A nanobody against an archaeal mannose-6-phosphate isomerase

The surface covered by this nanobody ran from the N-terminal tail of an archaeal mannose-6-phosphate isomerase, across a charged helix and the following loop, to a largely hydrophobic strand. All structures were computer models, and every effect on binding was predicted from them, not measured.

Target sequence: MISIFDLKEKMNEVKGKHCSPIDIALVNDQVVRMSYIDGEFHWHKHTDQDELFYILKGKLVIQLKNQQDLTLSEGQIAVIPKGLEHCPKSVEPTYVLLFEPLSLKTRGD

Starting nanobody: QVQLVESGGGLVQAEGSLRLSCLVSGDVSIFLDIGWYRQAPGKQREFVARIQANENIDYADSVRGRFTISKDNSKKTLYLQMGSLQPEDTAVYYCRLLARRDYWGQGTQVTVSS

A model of the two together, with the target as the first chain:
Amino acid sequence: MISIFDLKEKMNEVKGKHCSPIDIALVNDQVVRMSYIDGEFHWHKHTDQDELFYILKGKLVIQLKNQQDLTLSEGQIAVIPKGLEHCPKSVEPTYVLLFEPLSLKTRGD
Amino acid sequence: QVQLVESGGGLVQAEGSLRLSCLVSGDVSIFLDIGWYRQAPGKQREFVARIQANENIDYADSVRGRFTISKDNSKKTLYLQMGSLQPEDTAVYYCRLLARRDYWGQGTQVTVSS
Repeated sequence: MISIFDLKEKMNEVKGKHCSPIDIALVNDQVVRMSYIDGEFHWHKHTDQDELFYILKGKLVIQLKNQQDLTLSEGQIAVIPKGLEHCPKSVEPTYVLLFEPLSLKTRGD
Repeated sequence: QVQLVESGGGLVQAEGSLRLSCLVSGDVSIFLDIGWYRQAPGKQREFVARIQANENIDYADSVRGRFTISKDNSKKTLYLQMGSLQPEDTAVYYCRLLARRDYWGQGTQVTVSS
């Protein structure tokens, strides 16, 4: 039996829990996660893992080390490559889907 | 095949306590989380609590401070200690394990009388 996961239900589960992602679905050795962002995270990097951001609702600025900030609106996707220091922030409640290796540590390595 | 069997439900007076158990059987080599959901009559099923594979614990706001989730890996059992129960906690409580798919138990009825 194939499971169906309702993102609206998952949005309700993460609401108000700043940068505390939950797991949605396992795809091979990768995972779809959801994070709620309302404010600024900290600067970090993922040495060996790329990280895909998809803006489900709201607006996200991903600050990048020595580069122009990346601004993502609802429905947009970006991949932060391994080794690149970044710091996500938002000024409004923002819901983000993440697609990344299961081993990726949210706070950085 | 993974199976989840809940127990410990029943009728309790307001401000009372119950402990729910969920026995997990079958081969679960990789999982993302295990937790509890509940469904009151005429309402959508809602999240109660979970333990993630990294041991992080999440609670719904409505139960934080009153409910405690825990597990005993040697007994393959998930627990929900429910305290300060109120009539609005009346529901069927379901154990859920998220792995390559989600698995659900049959549910156990909790009824809180005023």

Residues are numbered sequentially along each chain, not by an antibody convention. Initially, the binder's CDR3 lay against the target's tail at Ser3 and Phe5, and Leu32 of CDR1 rested on the strand. The binder's Tyr37, Phe47 and Arg50 faced the helix around Lys10 and Glu13. Each variant was built on the incumbent, the best design up to that point.

D102Q, in CDR3, raised predicted affinity and became the incumbent. Like the aspartate, Gln102 hydrogen-bonded to the target's Ser3 through its backbone and touched Phe5. It gave up a further bond to Ser3 but gained one to the backbone of Ile4. A longer, neutral amide may suit this uncharged stretch of tail.

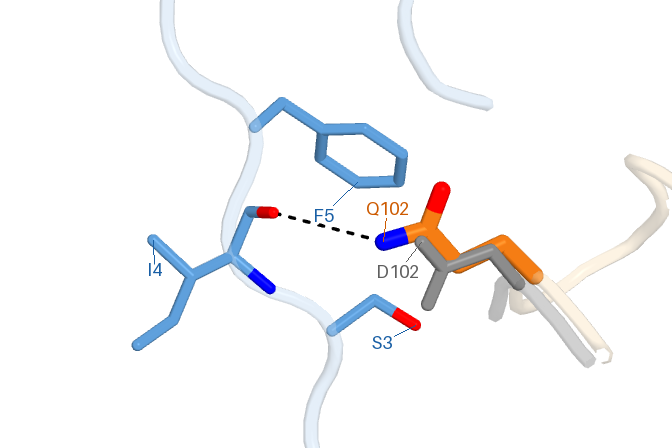
D102Q beside the target's Ser3, Ile4 and Phe5, with the old side chain gray, the new one orange and target residues blue. Only one of the repeated predictions is pictured each time, with dashes for its possible hydrogen bonds; a bond that most other predictions lack is treated as absent in the text.

With R96L and R100M in CDR3, predicted affinity fell sharply. Arg96 had sat near the like-charged Lys10 of the target, and leucine removed that apparent repulsion but found no lasting contact. Met100 still touched the target's Leu26 but lost the arginine's hydrogen bond to the Asn28 backbone. Either mutation could have been responsible.

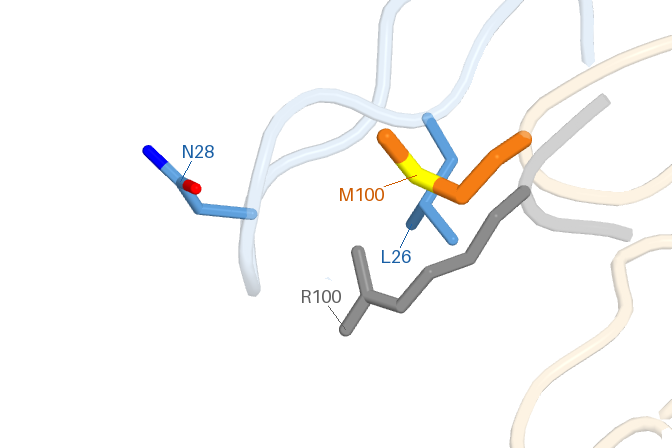
R100M with the target's Leu26 and Asn28.

R50N in CDR2, paired with Q102Y, gave much lower predicted affinity. The variant could not be placed reliably on the target, so its contacts were unknown. Arg50 had formed a salt bridge with the target's Glu13 and leaned against Ile22, which a short, neutral asparagine would struggle to reproduce. Tyrosine may also have fitted the tail poorly.

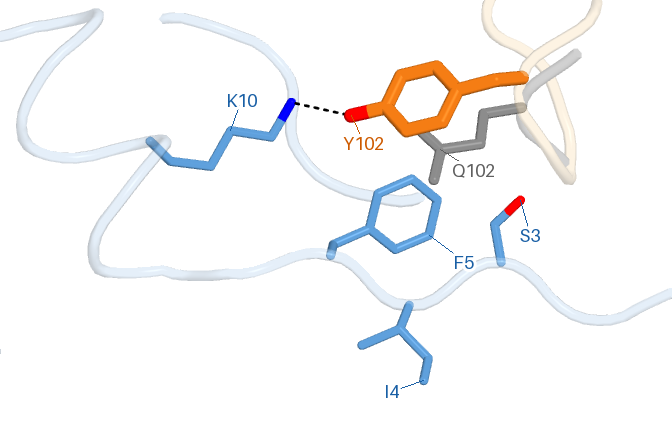
Q102Y with the target's Ser3, Ile4, Phe5 and Lys10.

F31V in CDR1 and E55G in CDR2 together raised predicted affinity, and both were carried forward. Neither position held a steady contact before or after. A salt bridge appeared between the binder's Asp58 and the target's Lys17, so the loops may have settled differently, but the contacts offered no direct explanation.

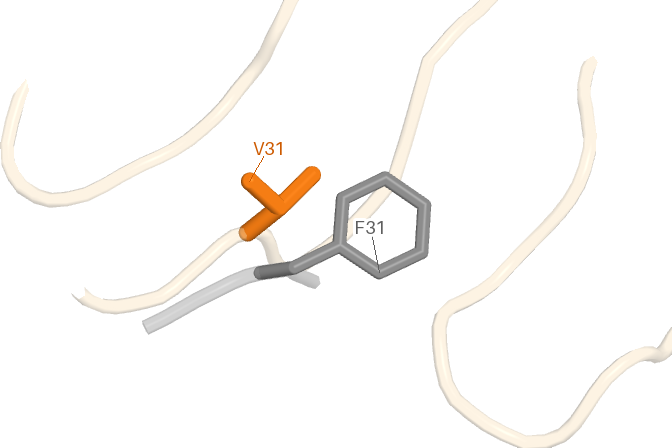
F31V, with no target residue near enough to draw.

For R50G with R96D, predicted affinity was far lower. No dependable binding mode emerged. Both arginines had been near the target's Lys10, and an aspartate might have been expected to attract it. Glycine, however, left no side chain to reach Glu13 or Ile22, possibly a greater cost.

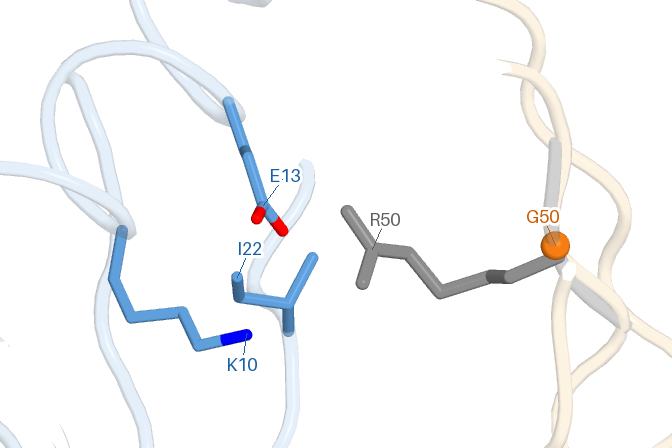
R50G near the target's Lys10, Glu13 and Ile22, with the variant overlaid on the earlier design's pose.

R101G and Q102T, neighbours in CDR3, lowered predicted affinity. Arg101 had hydrogen-bonded to the backbone of the target's Met1, whereas glycine only grazed Ser3. Thr102 kept the backbone bond to Ser3 but lost Ile4 and Phe5. The smaller residues apparently held less of the tail.

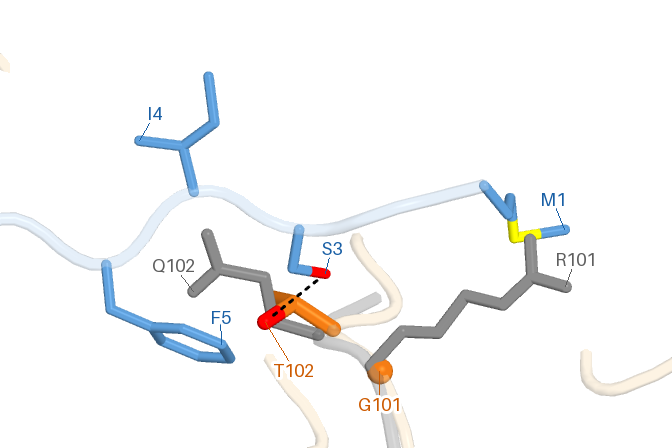
R101G and Q102T with the target's Met1, Ser3, Ile4 and Phe5.

Combining D33Y in CDR1 with Y59Q in CDR2 brought a large drop in predicted affinity. Asp33 had only brushed the target's Asp23, while Tyr33 hydrogen-bonded to Lys10. Gln59 preserved the backbone bond to the target's Lys17, although the binder's Asp58 lost its salt bridge there. The new bond did not ensure a better interface, and the cause of so large a loss was unclear.

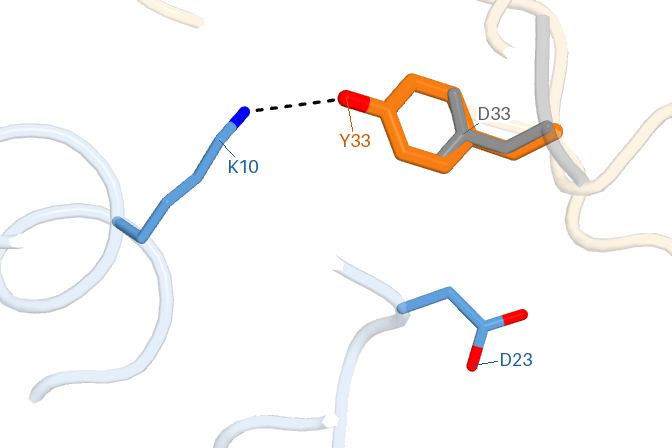
D33Y with the target's Lys10 and Asp23.

L32Q with Y59V left predicted affinity lower. Gln32 retained leucine's contacts with the target's Asp23 and Leu26 and added a hydrogen bond to Asp23, while Val59 kept the backbone bond to Lys17. Burying a polar amide against the strand may have cost more than the bond repaid, though valine could have contributed.

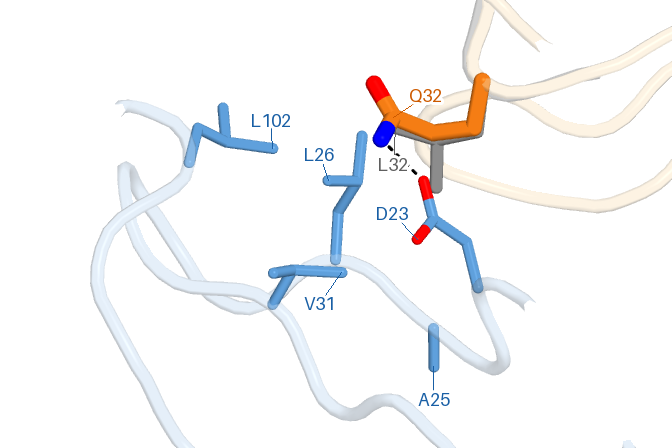
L32Q with the target's Asp23, Ala25, Leu26, Val31 and Leu102.

R100E alone left predicted affinity essentially unchanged, and the incumbent stayed. Glutamate lost the bond to the target's Asn28 backbone and scarcely reached Leu26, while the binder's Ile30 shifted from Leu26 to the target's Leu102. Tolerance of a charge reversal suggested that Arg100 mattered little. It also cast suspicion on R96L in the earlier pair, although methionine was never tested alone.

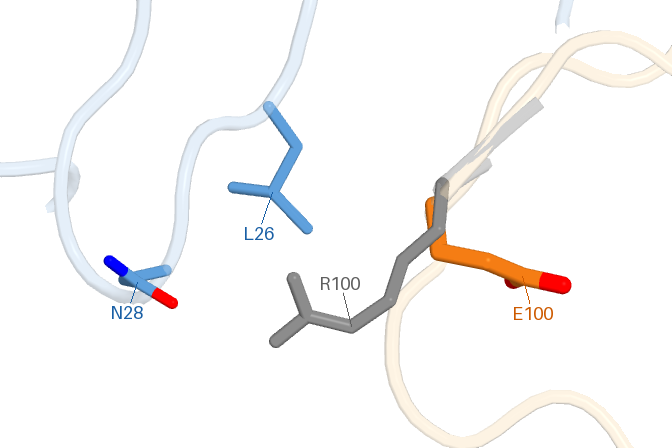
R100E with the target's Leu26 and Asn28.

When R50V was joined by Y59E, predicted affinity dropped steeply. Val50 made no persistent contact, giving up both Glu13 and Ile22 on the target, whereas Glu59 maintained the backbone bond to Lys17. The lost contacts pointed to position 50, where a short hydrophobic side chain seemed a poor substitute for arginine.

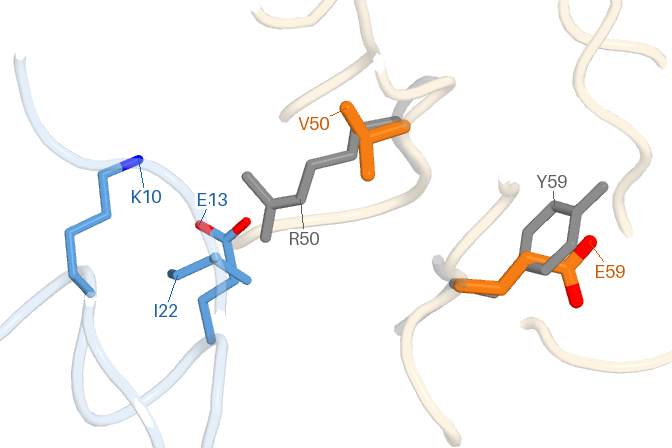
R50V and Y59E, with the target's Lys10, Glu13 and Ile22.

R50D plus L98Q made predicted affinity much lower. The modelled placement was too uncertain to read. Aspartate would bring negative charge toward the target's Glu13, and glutamine would put a polar group where Leu98 of CDR3 had nestled against Phe5 and Asp23. Either could have been damaging.

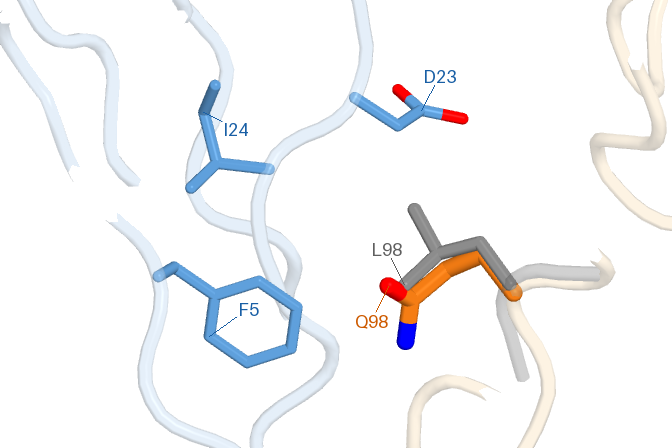
L98Q near the target's Phe5, Asp23 and Ile24, with the variant overlaid on the earlier design's pose.

R101G with Q102D reduced predicted affinity. Glycine again lost the bond to the target's Met1. Asp102 retained Ser3 and Phe5 but not the bond to the Ile4 backbone. This agreed with the earlier preference for glutamine over aspartate, leaving glycine's share unresolved.

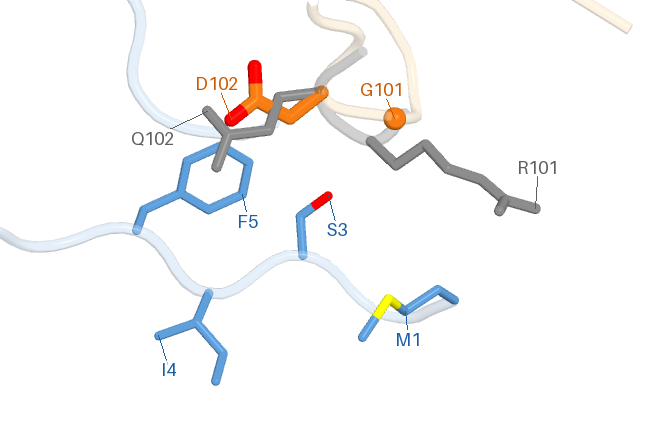
R101G and Q102D with the target's Met1, Ser3, Ile4 and Phe5.

The CDR2 pair R50Q and Q52F yielded far lower predicted affinity. The complex had no trustworthy arrangement. Gln50 lacked the charge for a salt bridge with the target's Glu13, and a phenylalanine side chain could not donate a hydrogen bond to the Pro21 backbone, which Gln52 had engaged.

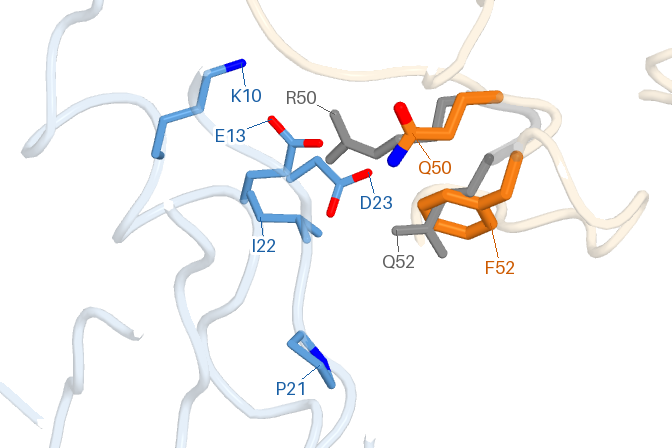
R50Q and Q52F with the target's Lys10, Glu13, Pro21, Ile22 and Asp23.

With Y59G and R101Q, predicted affinity was higher, making this the new incumbent. Gly59 kept the bond to the target's Lys17, which required only backbone. Gln101 exchanged the arginine's bond to Met1 for bonds to both the backbone and side chain of Ser3, and the framework's Arg45 gained a salt bridge with the target's Glu9. A closer fit to the tail was a plausible cause, but neither mutation was tested separately.

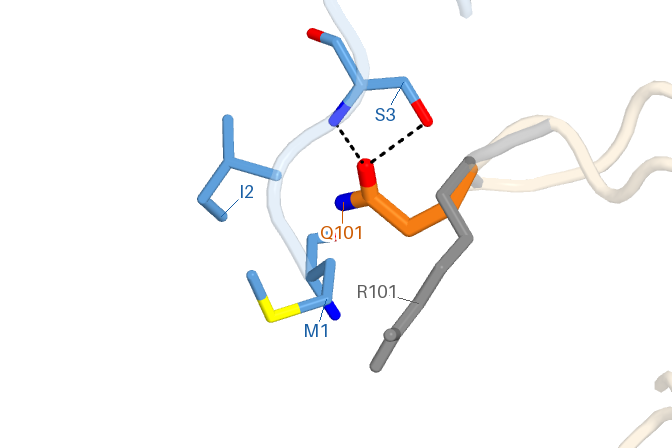
R101Q with the target's Met1, Ile2 and Ser3.

Q52R by itself sharply lowered predicted affinity. Arginine still hydrogen-bonded to the target's Pro21 backbone, but the binder's Arg50 lost Ile22 and its Asp58 lost Lys17. A larger, positive side chain near Arg50 may have displaced CDR2.

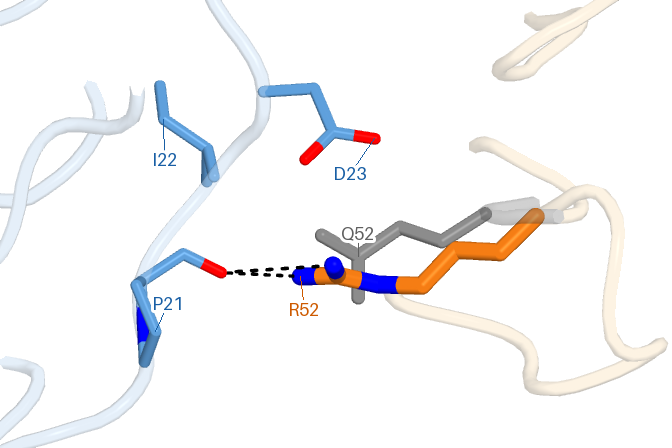
Q52R with the target's Pro21, Ile22 and Asp23.

After I30V and L32F in CDR1, predicted affinity was much lower. The shorter Val30 no longer reached the target's Leu26. Phe32 touched Leu26 and the target's Leu102 instead of Asp23, suggesting that hydrophobicity was not enough without the appropriate shape.

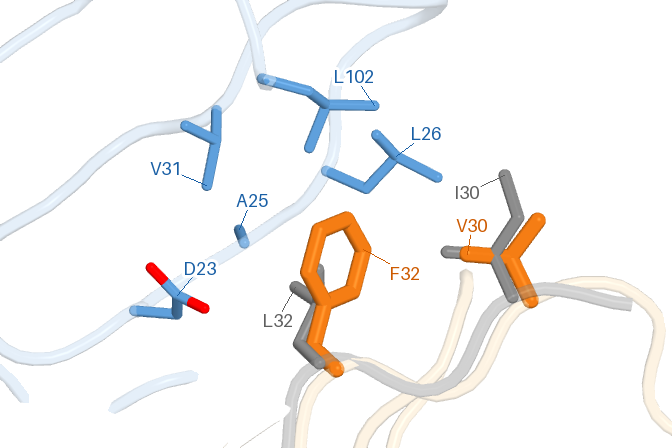
I30V and L32F with the target's Asp23, Ala25, Leu26, Val31 and Leu102.

L32N alone caused a large fall in predicted affinity. Asparagine touched the target's Asp23 and Leu26 and hydrogen-bonded to Asp23, much as glutamine had. With no accompanying mutation, this was the clearest sign that the site preferred leucine's nonpolar surface to an extra hydrogen bond.

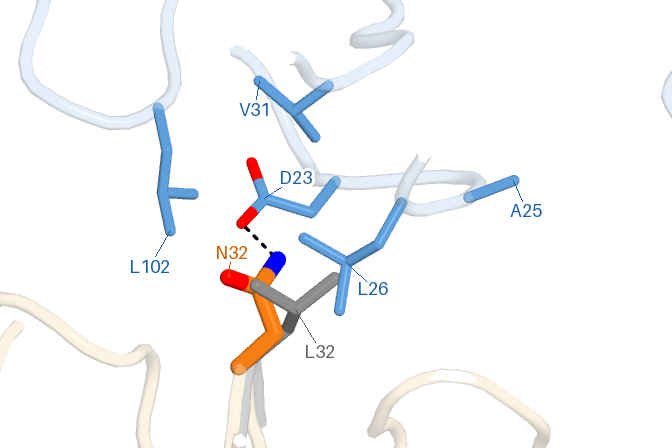
L32N with the target's Asp23, Ala25, Leu26, Val31 and Leu102.

The best design carried F31V, E55G, Y59G, R101Q and D102Q. Its predicted affinity was far higher than that of the starting nanobody, and its interface was modelled with confidence.

Final nanobody: QVQLVESGGGLVQAEGSLRLSCLVSGDVSIVLDIGWYRQAPGKQREFVARIQANGNIDGADSVRGRFTISKDNSKKTLYLQMGSLQPEDTAVYYCRLLARQQYWGQGTQVTVSS

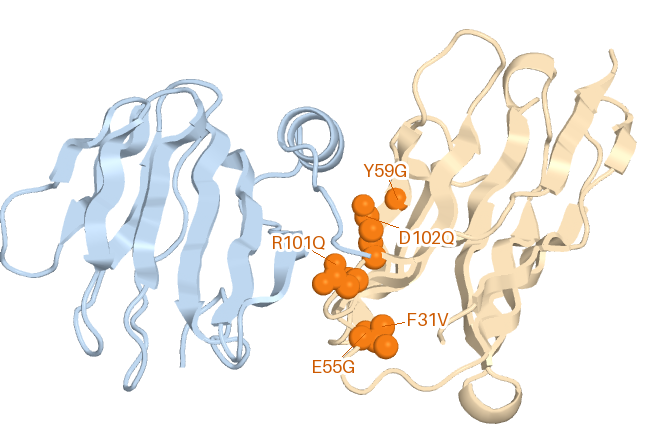
The final complex, with the target pale blue, the binder pale orange and side chains that differ from the start as orange spheres.

Overall, the predictions favored a binder that met the target's tail with neutral amides, at position 102 and probably 101, and its strand with aliphatic side chains, most clearly Leu32, alongside Ile30 and Leu98. At the helix they favored the long, positive Arg50 opposite the target's Glu13, supported by Tyr37 and Phe47. Every variant lacking Arg50 fared far worse, though each carried a second mutation. The binder's Gln52 and Asp58 engaged the target's Pro21 and Lys17, while position 59 needed only its backbone for that loop and position 100 tolerated a charge reversal. The changes to avoid were polar residues at 32, arginine at 52 and, less certainly, bulky rings at 32 or 33 and the removal of Arg50 or Arg96 merely because they sat near a lysine.